Client: The target is the CheY chemotaxis protein, or a CheY-like receiver domain, from Cyclonatronum: MRFEVLVIDDDQITLMLHKTLVSRAGLHNDAKKFLNGKLALDHIIENDADDIAYLALLDINMPVMDGWGFMDGYLAANLKSKLYVVMITSSVDNPDRERAESYPMVIDYFTKPVVKEQVAKLSEHEAIKPLLSA

The starting nanobody is: QVQLVESGGGLVQAGGSLRLSCAASGFTYPIHYAAWYRQAPGKEREWVAAITVDNGKTKYADSVKGRFTISRDNAKNTVYLQMNSLKPEDTAVYYCYVVSKTGYWGQGTQVTVSA

Modelled complex:
Amino acid sequence: MRFEVLVIDDDQITLMLHKTLVSRAGLHNDAKKFLNGKLALDHIIENDADDIAYLALLDINMPVMDGWGFMDGYLAANLKSKLYVVMITSSVDNPDRERAESYPMVIDYFTKPVVKEQVAKLSEHEAIKPLLSA
Amino acid sequence: QVQLVESGGGLVQAGGSLRLSCAASGFTYPIHYAAWYRQAPGKEREWVAAITVDNGKTKYADSVKGRFTISRDNAKNTVYLQMNSLKPEDTAVYYCYVVSKTGYWGQGTQVTVSA
């Protein structure tokens, strides 16, 4: 099973910070950066296969296609790949958390600022841990 | 206000055809992806077909492949599902689903295929 980490946020500085956190936490050495949900989803669709899994660190609010649109588009495309999502937000708003929990691919929900310890804990998640030991 | 209005459903004999339409209005961003789902009584909603607007690429559930065609008209901001060679098993409420900035569901249109 091939494994890619996607960092998705409309702020270039945040993308670099999250990519660096992913590397420093030992989760992945080459996370891919995307400025909105559309670019990330195009990548997944273009490379769709039954032997790849993605972990997306996904910001909610973005222009063009937001985090909700990214997940909705993934489901609508009925793809072969596996997708796991950590939602990232600057808000602790319960409606956003409740909405996120309705998506089958969502495995966690982080509030900004994201810290290394949160990202490192993903290595122990039941869905992610097998992908790291391949 | 964003609206999705499905139409074109109805009663048809097996072997017949119907064309469903999903008219979209009030969107700030273009529609990037569209899909049709259906739900038969007592069953879960199931994916039927999808179209990627940018490149026109389509995908179909095995049960409808070769009989159904998804398409869109840019000028009318409308997504279509042409359903040919209909079977009683195709009886369901059909839902349009579009992804623009985020995803949106239509209210559904009934399709009934009699033997």
């Amino acid at each position: 099973m091939r494994f890619e980490v996607l960092v998705i946020d409309d702020d270039q500085i945040t993308l670099m910070l999250h990519k660096t956190l992913v590397s420093r936490a030992g989760l992945h050495n080459d996370a891919k950066k995307f400025l909105n949900g559309k670019l990330a989803l195009d990548h997944i669709i273009e490379n769709d296969a039954d032997d790849i899994a993605y972990l997306a660190l996904l910001d909610i609010n973005m222009p063009v296609m937001d985090g909700w649109g990214f997940m909705d588009g993934y489901l609508a495309a009925n793809l072969k790949s596996k997708l796991y999502v950590v939602m990232i937000t600057s808000s602790v708003d319960n409606p956003d958390r409740e909405r996120a929990e309705s998506y089958p691919m969502v495995i966690d929900y982080f509030t900004k600022p994201v810290v290394k310890e949160q990202v490192a804990k993903l290595s122990e998640h039941e869905a992610i841990k097998p992908l790291l030991s391949a | 206000q964003v609206q999705l209005v499905e139409s074109g459903g109805g009663l048809v004999q097996a072997g017949g055809s119907l064309r469903l339409s999903c008219a979209a209005s009030g969107f700030t961003y273009p529609i990037h992806y569209a899909a049709w789902y259906r739900q038969a009584p007592g069953k879960e909603r199931e994916w039927v077909a999808a179209i990627t607007v940018d490149n026109g690429k389509t995908k179909y559930a095995d049960s409808v492949k070769g009989r159904f065609t998804i398409s869109r008209d840019n000028a009318k901001n409308t997504v279509y599902l042409q359903m040919n060679s209909l079977k009683p098993e195709d009886t369901a409420v059909y839902y349009c689903y579009v992804v623009s900035k985020t995803g949106y569901w239509g209210q559904g249109t009934q399709v009934t295929v009699s033997a």

Consultant: All structures and binding changes here are computed predictions, not measurements.

Client: Numbering sequentially along each chain, if we swap Y29S+K101G into the binder, does it hold the target any differently?

Consultant: Yes, its predicted hold is far weaker. Originally, binder Y29 rests against target V64, while binder K101 lies against target D66, their backbones hydrogen bonded. Shrinking both side chains may remove that support, but the candidate cannot be placed reliably.

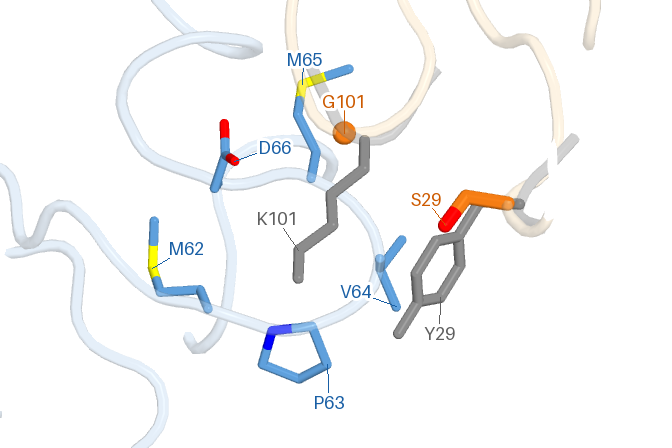
Y29S+K101G overlaid on the earlier pose, with old side chains gray, new ones orange and target M62 to D66 blue. These views use one predicted model apiece and draw its polar contacts as dashes; only those that persist from model to model count as bonds in the text.

Client: After K101M, does the binder bind more or less avidly?

Consultant: Apparently neither; predicted binding is about the same, so K101 stays. Methionine keeps the backbone hydrogen bond and packing with target D66, and also touches M65. This suggests that the positive charge is dispensable here.

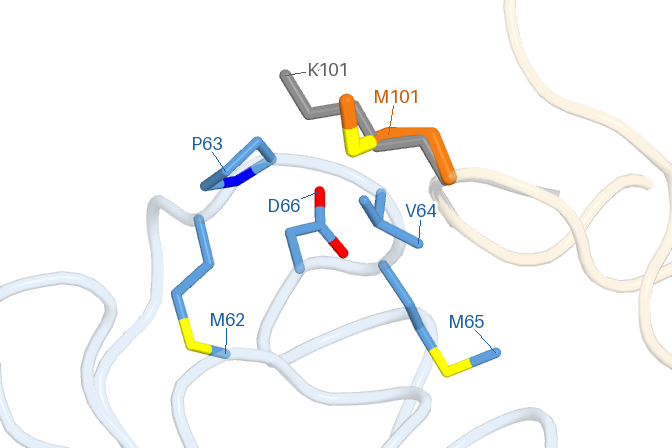
K101M beside target M62 to D66.

Client: How would you characterise the effect of Y29M+K101H?

Consultant: Very unfavourable: modelled binding suffers greatly. The residues lying against target V64 and D66 both change, and no dependable structure emerges. Either losing the tyrosine ring or putting a ring in place of flexible lysine could be responsible.

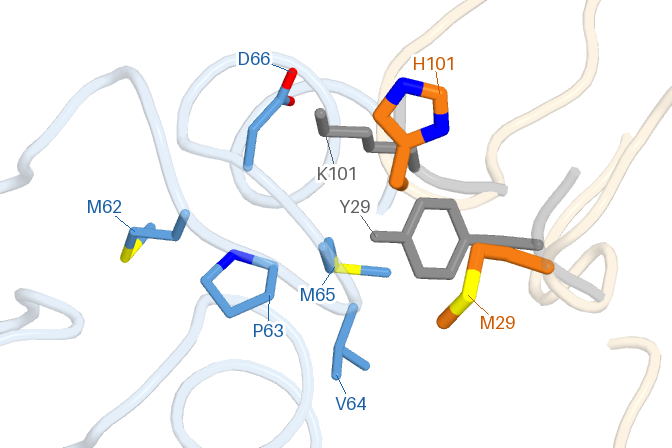
Y29M+K101H near target M62 to D66.

Client: Does K101E promote or disrupt association?

Consultant: It severely disrupts predicted association. The new contacts are uncertain, but glutamate would bring a negative charge near target D66. Repulsion could explain why it fares so much worse than neutral methionine.

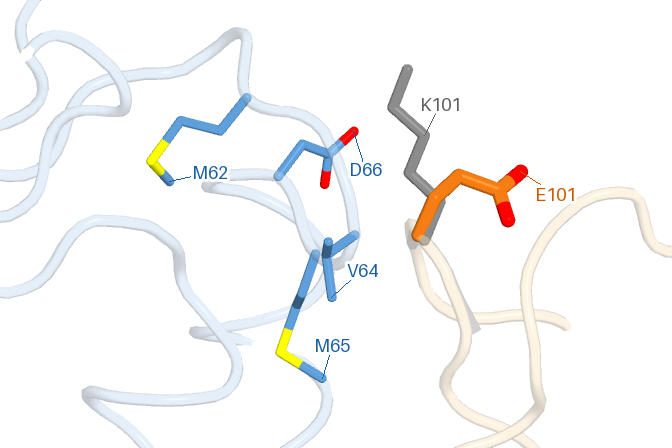
K101E with target V64, M65 and D66.

Client: Would K59S bind better or worse than the best design so far?

Consultant: Worse, by prediction. Binder K59, in the CDR2 loop, hydrogen bonds to the backbone of target A77 and N78. Serine is probably too short to reach, though its placement is unresolved.

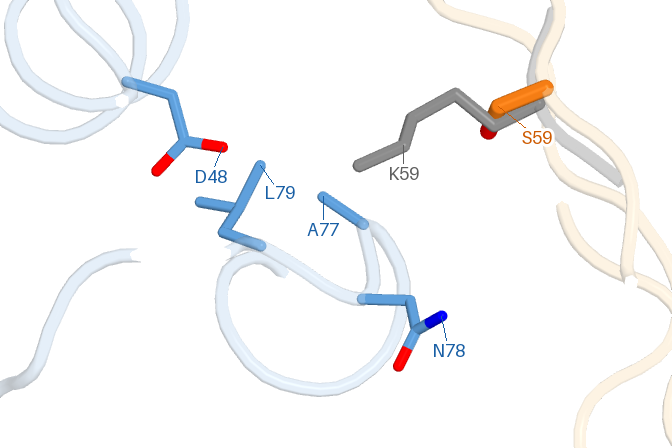
K59S near target A77, N78 and L79.

Client: With A35S+Y97E, does the binder hold on any differently?

Consultant: Yes, it is expected to lose much of its hold. Binder A35 only grazes target A76, whereas binder Y97 lies against D72 and A76 and hydrogen bonds to D72. Glutamate might repel that aspartate, but the geometry is unclear and neither mutation is isolated.

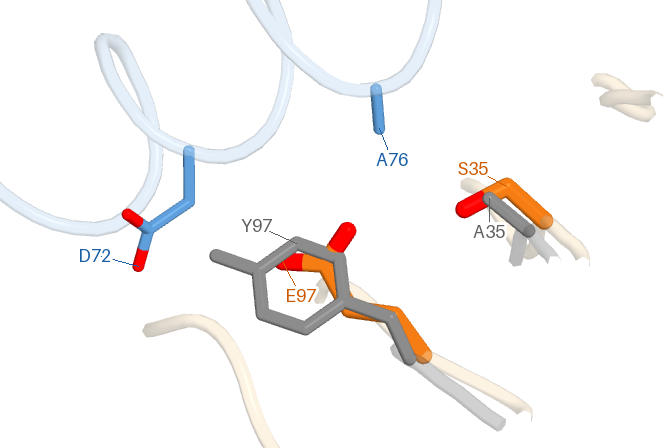
A35S+Y97E beside target D72 and A76.

Client: After D54N+Y97D, is binding more or less avid?

Consultant: Far less avid in the prediction, with no trustworthy arrangement. Asparagine cannot keep the salt bridge from binder D54 to target K38, and position 97 again offers an acid to target D72. Either or both could hurt.

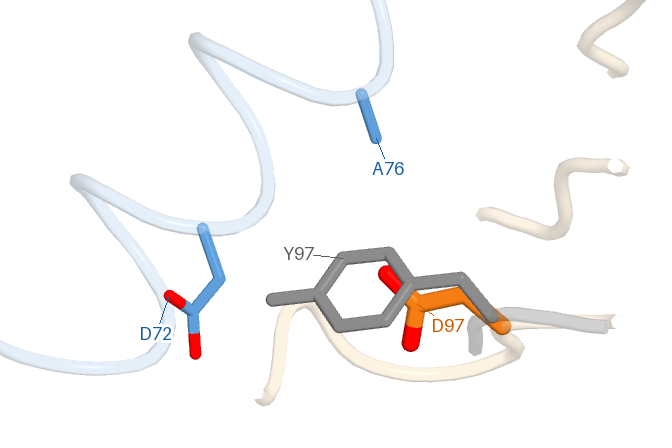
Y97D overlaid on the earlier pose, with target D72 and A76.

Client: What is the effect of K59S+K101R?

Consultant: Strongly unfavourable for predicted binding. The drop exceeds that of K59S alone, suggesting that arginine adds a cost despite keeping the charge. Its broader tip may fit poorly beside target D66, though no reliable structure confirms this.

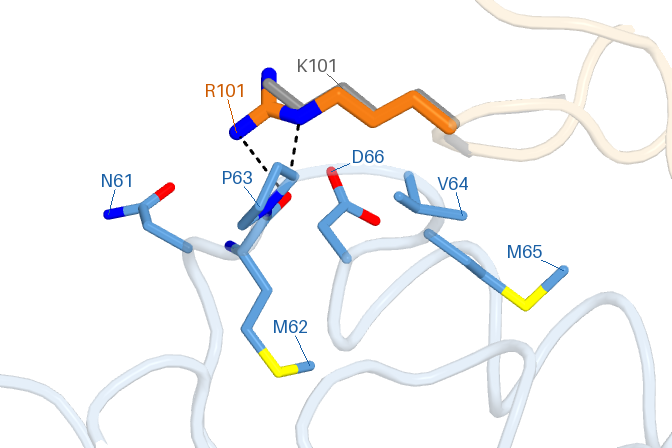
K101R alongside target N61 to D66.

Client: Does K101S disrupt association or promote it?

Consultant: Computed association is disrupted. The candidate's contacts are unsettled, but serine probably lacks the length that lets lysine or methionine lie against target D66.

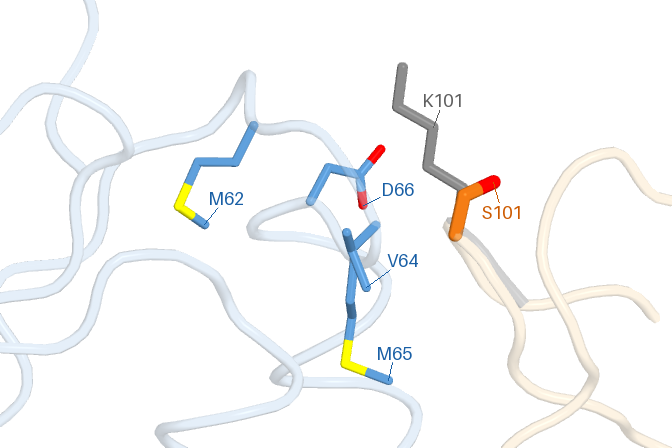
K101S near target V64, M65 and D66.

Client: Would D54Q+T102L bind better or worse than the best design so far?

Consultant: Worse, as modelled. Glutamine lacks the charge for the salt bridge to target K38. Binder T102 lightly touches target D66, W68, G69, D72 and R99, a largely charged patch that may not suit leucine. The candidate's geometry is in doubt, and either mutation could be responsible.

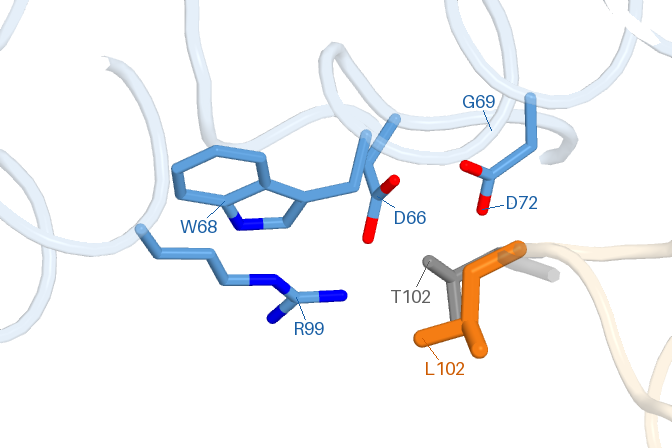
T102L among target D66, W68, G69, D72 and R99.

Client: If we swap in K101Y, does the hold change?

Consultant: Yes, it is far weaker, the prediction says, without settling on a binding position. Size alone seems insufficient: the target loop around D66 may suit a slender, flexible chain better than a rigid ring.

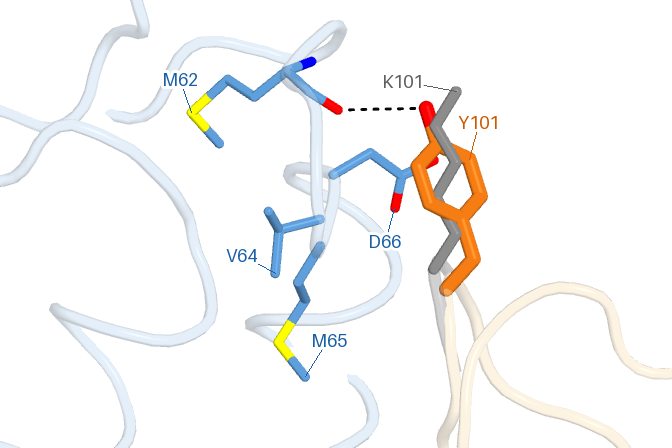
K101Y beside target V64, M65 and D66.

Client: After A50I, does the binder bind more or less avidly?

Consultant: Less avidly, it seems from the prediction. Binder A50, in CDR2, just brushes target A76. There may be too little room for branched isoleucine, although its contacts cannot be assigned.

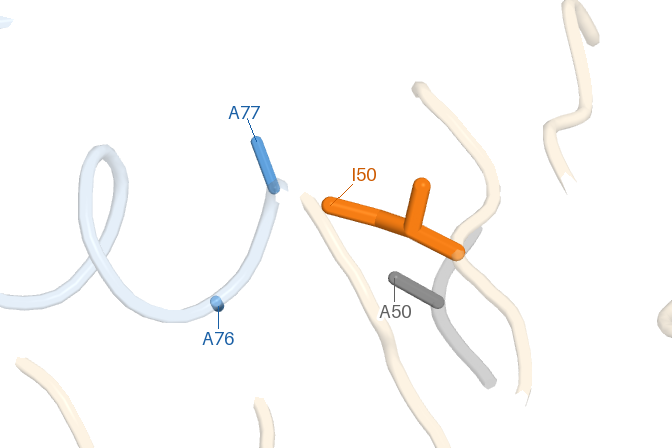
A50I near target A76 and A77.

Client: How would you characterise the effect of Y97L?

Consultant: Favourable: predicted binding improves, making this the best design so far. Leucine, in CDR3, still touches target D72 but gives up tyrosine's hydrogen bond and its contact with A76. Binder W47 now rests on target A76, and binder T102 hydrogen bonds to target D66. Meanwhile, binder H32 and G103 lose their hydrogen bonds to target V64 and D72, respectively, and binder K101 loses its packing on D66. The smaller side chain may let the interface resettle, but these mixed changes do not clearly explain the gain.

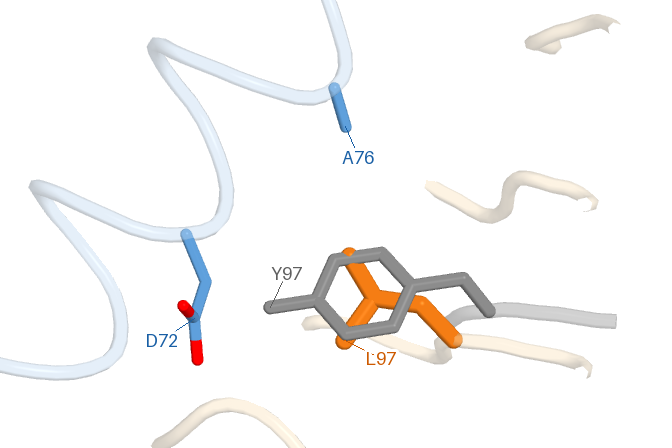
Y97L beside target D72 and A76.

Client: Keeping Y97L, does D54R+K59Y promote or disrupt association?

Consultant: It badly disrupts predicted association, and the pose is uncertain. Arginine would replace the salt bridge to target K38 with like charges, while tyrosine may not reproduce lysine's bonds to the target backbone at A77 and N78. Their effects cannot be separated.

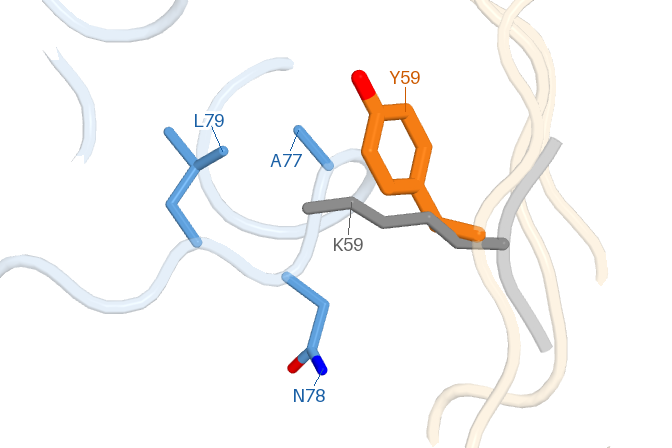
K59Y near target A77, N78 and L79.

Client: Would S100V+G103Y bind better or worse than the best design so far?

Consultant: It is expected to bind far worse. Binder S100 only skims target V64 and M65, as binder G103 does G69 and D72. Larger residues might crowd the interface or reshape CDR3, but there is no convincing structure to tell.

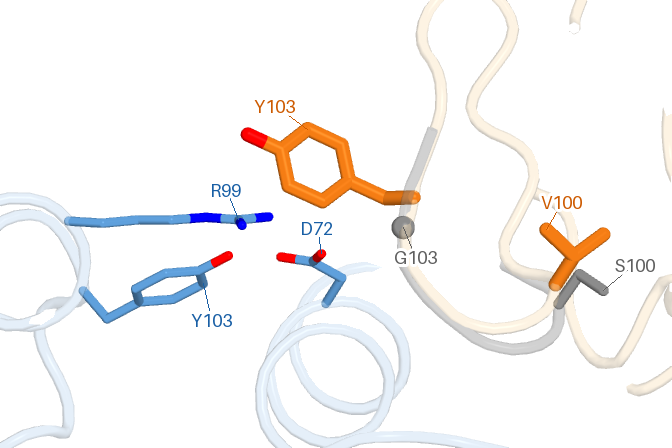
Binder S100V+G103Y with the target's D72, R99 and Y103.

Client: If we swap in T102R, does the binder hold on any differently?

Consultant: Yes, it is predicted to hold better, so T102R is carried forward with Y97L. Threonine's hydrogen bond to target D66 gives way to a salt bridge, and arginine lies against both D66 and W68. Its reach and charge plausibly outweigh having positive target R99 nearby. Elsewhere, binder Y29 meets target P63, and binder H32 and K101 regain their lost contacts, while binder W47 and L97 stop packing against target A76 and D72, respectively.

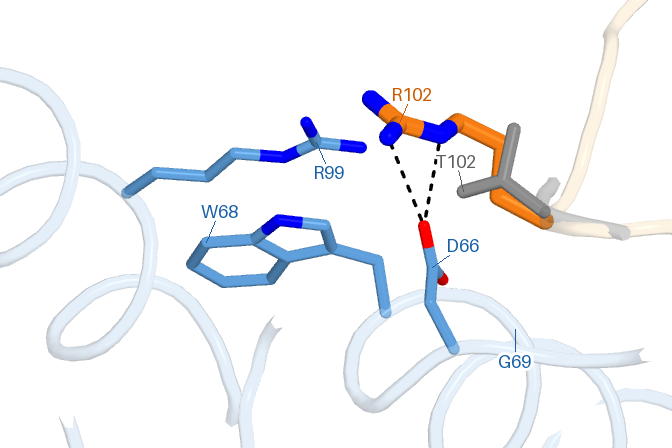
T102R among target D66, W68, G69 and R99.

Client: After adding Y33I+S100T, is binding more or less avid?

Consultant: More avid, by prediction, and both mutations are kept. Binder Y33 touches target L41, I45 and M65 and hydrogen bonds to D42; isoleucine instead sits against G73 and A76, a helical patch that may suit a compact nonpolar group. Binder T100, like serine, only brushes target V64 and M65. Binder K101 gains contact with V64, while Y29 leaves target P63 and H32 loses its bond to V64. The contacts change more at 33, but neither mutation can take sole credit.

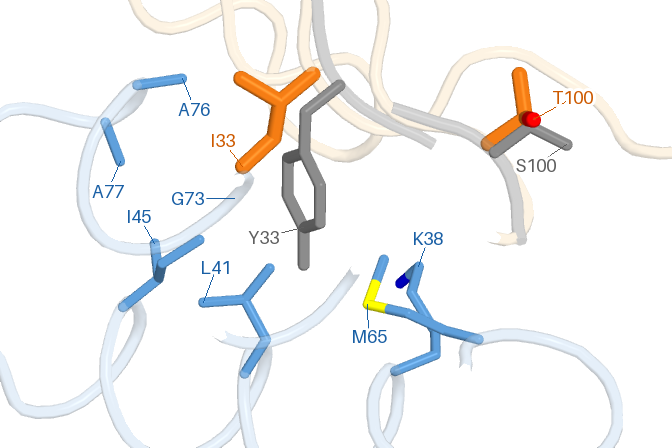
Y33I+S100T with target L41, I45, M65, G73 and A76.

Client: Which design is best overall?

Consultant: Y33I+Y97L+S100T+T102R, predicted to bind far better than the start: QVQLVESGGGLVQAGGSLRLSCAASGFTYPIHIAAWYRQAPGKEREWVAAITVDNGKTKYADSVKGRFTISRDNAKNTVYLQMNSLKPEDTAVYYCLVVTKRGYWGQGTQVTVSA

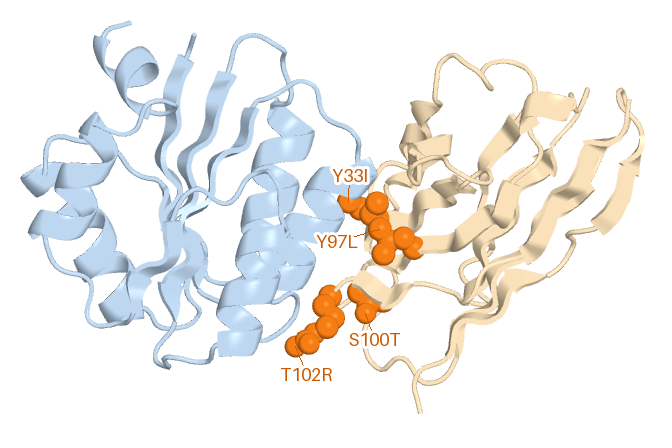
The final complex, with the target pale blue, the binder pale orange and the mutated side chains as orange spheres.

Client: What does this target want from a binder?

Consultant: The predictions favour close packing along the target's V64 to D66 loop, supplied by binder Y29, H32 and a long, slender residue at 101, either lysine or methionine. Arginine at 102 pairs with target D66 and leans on W68. Nonpolar binder I33, A35 and V99 cover the target helix from G69 to A76, with leucine preferred over tyrosine at 97. Binder W47 and K59 hydrogen bond to the target backbone from A76 to N78, and in the final design the backbone of binder G103 again bonds to target D72.

The predictions argue against glutamate, serine or tyrosine at binder position 101, serine at 59 and isoleucine at 50. Acids at 97, bulk at 103 and replacing Y29 or D54 also look risky, though that evidence comes only from paired mutations.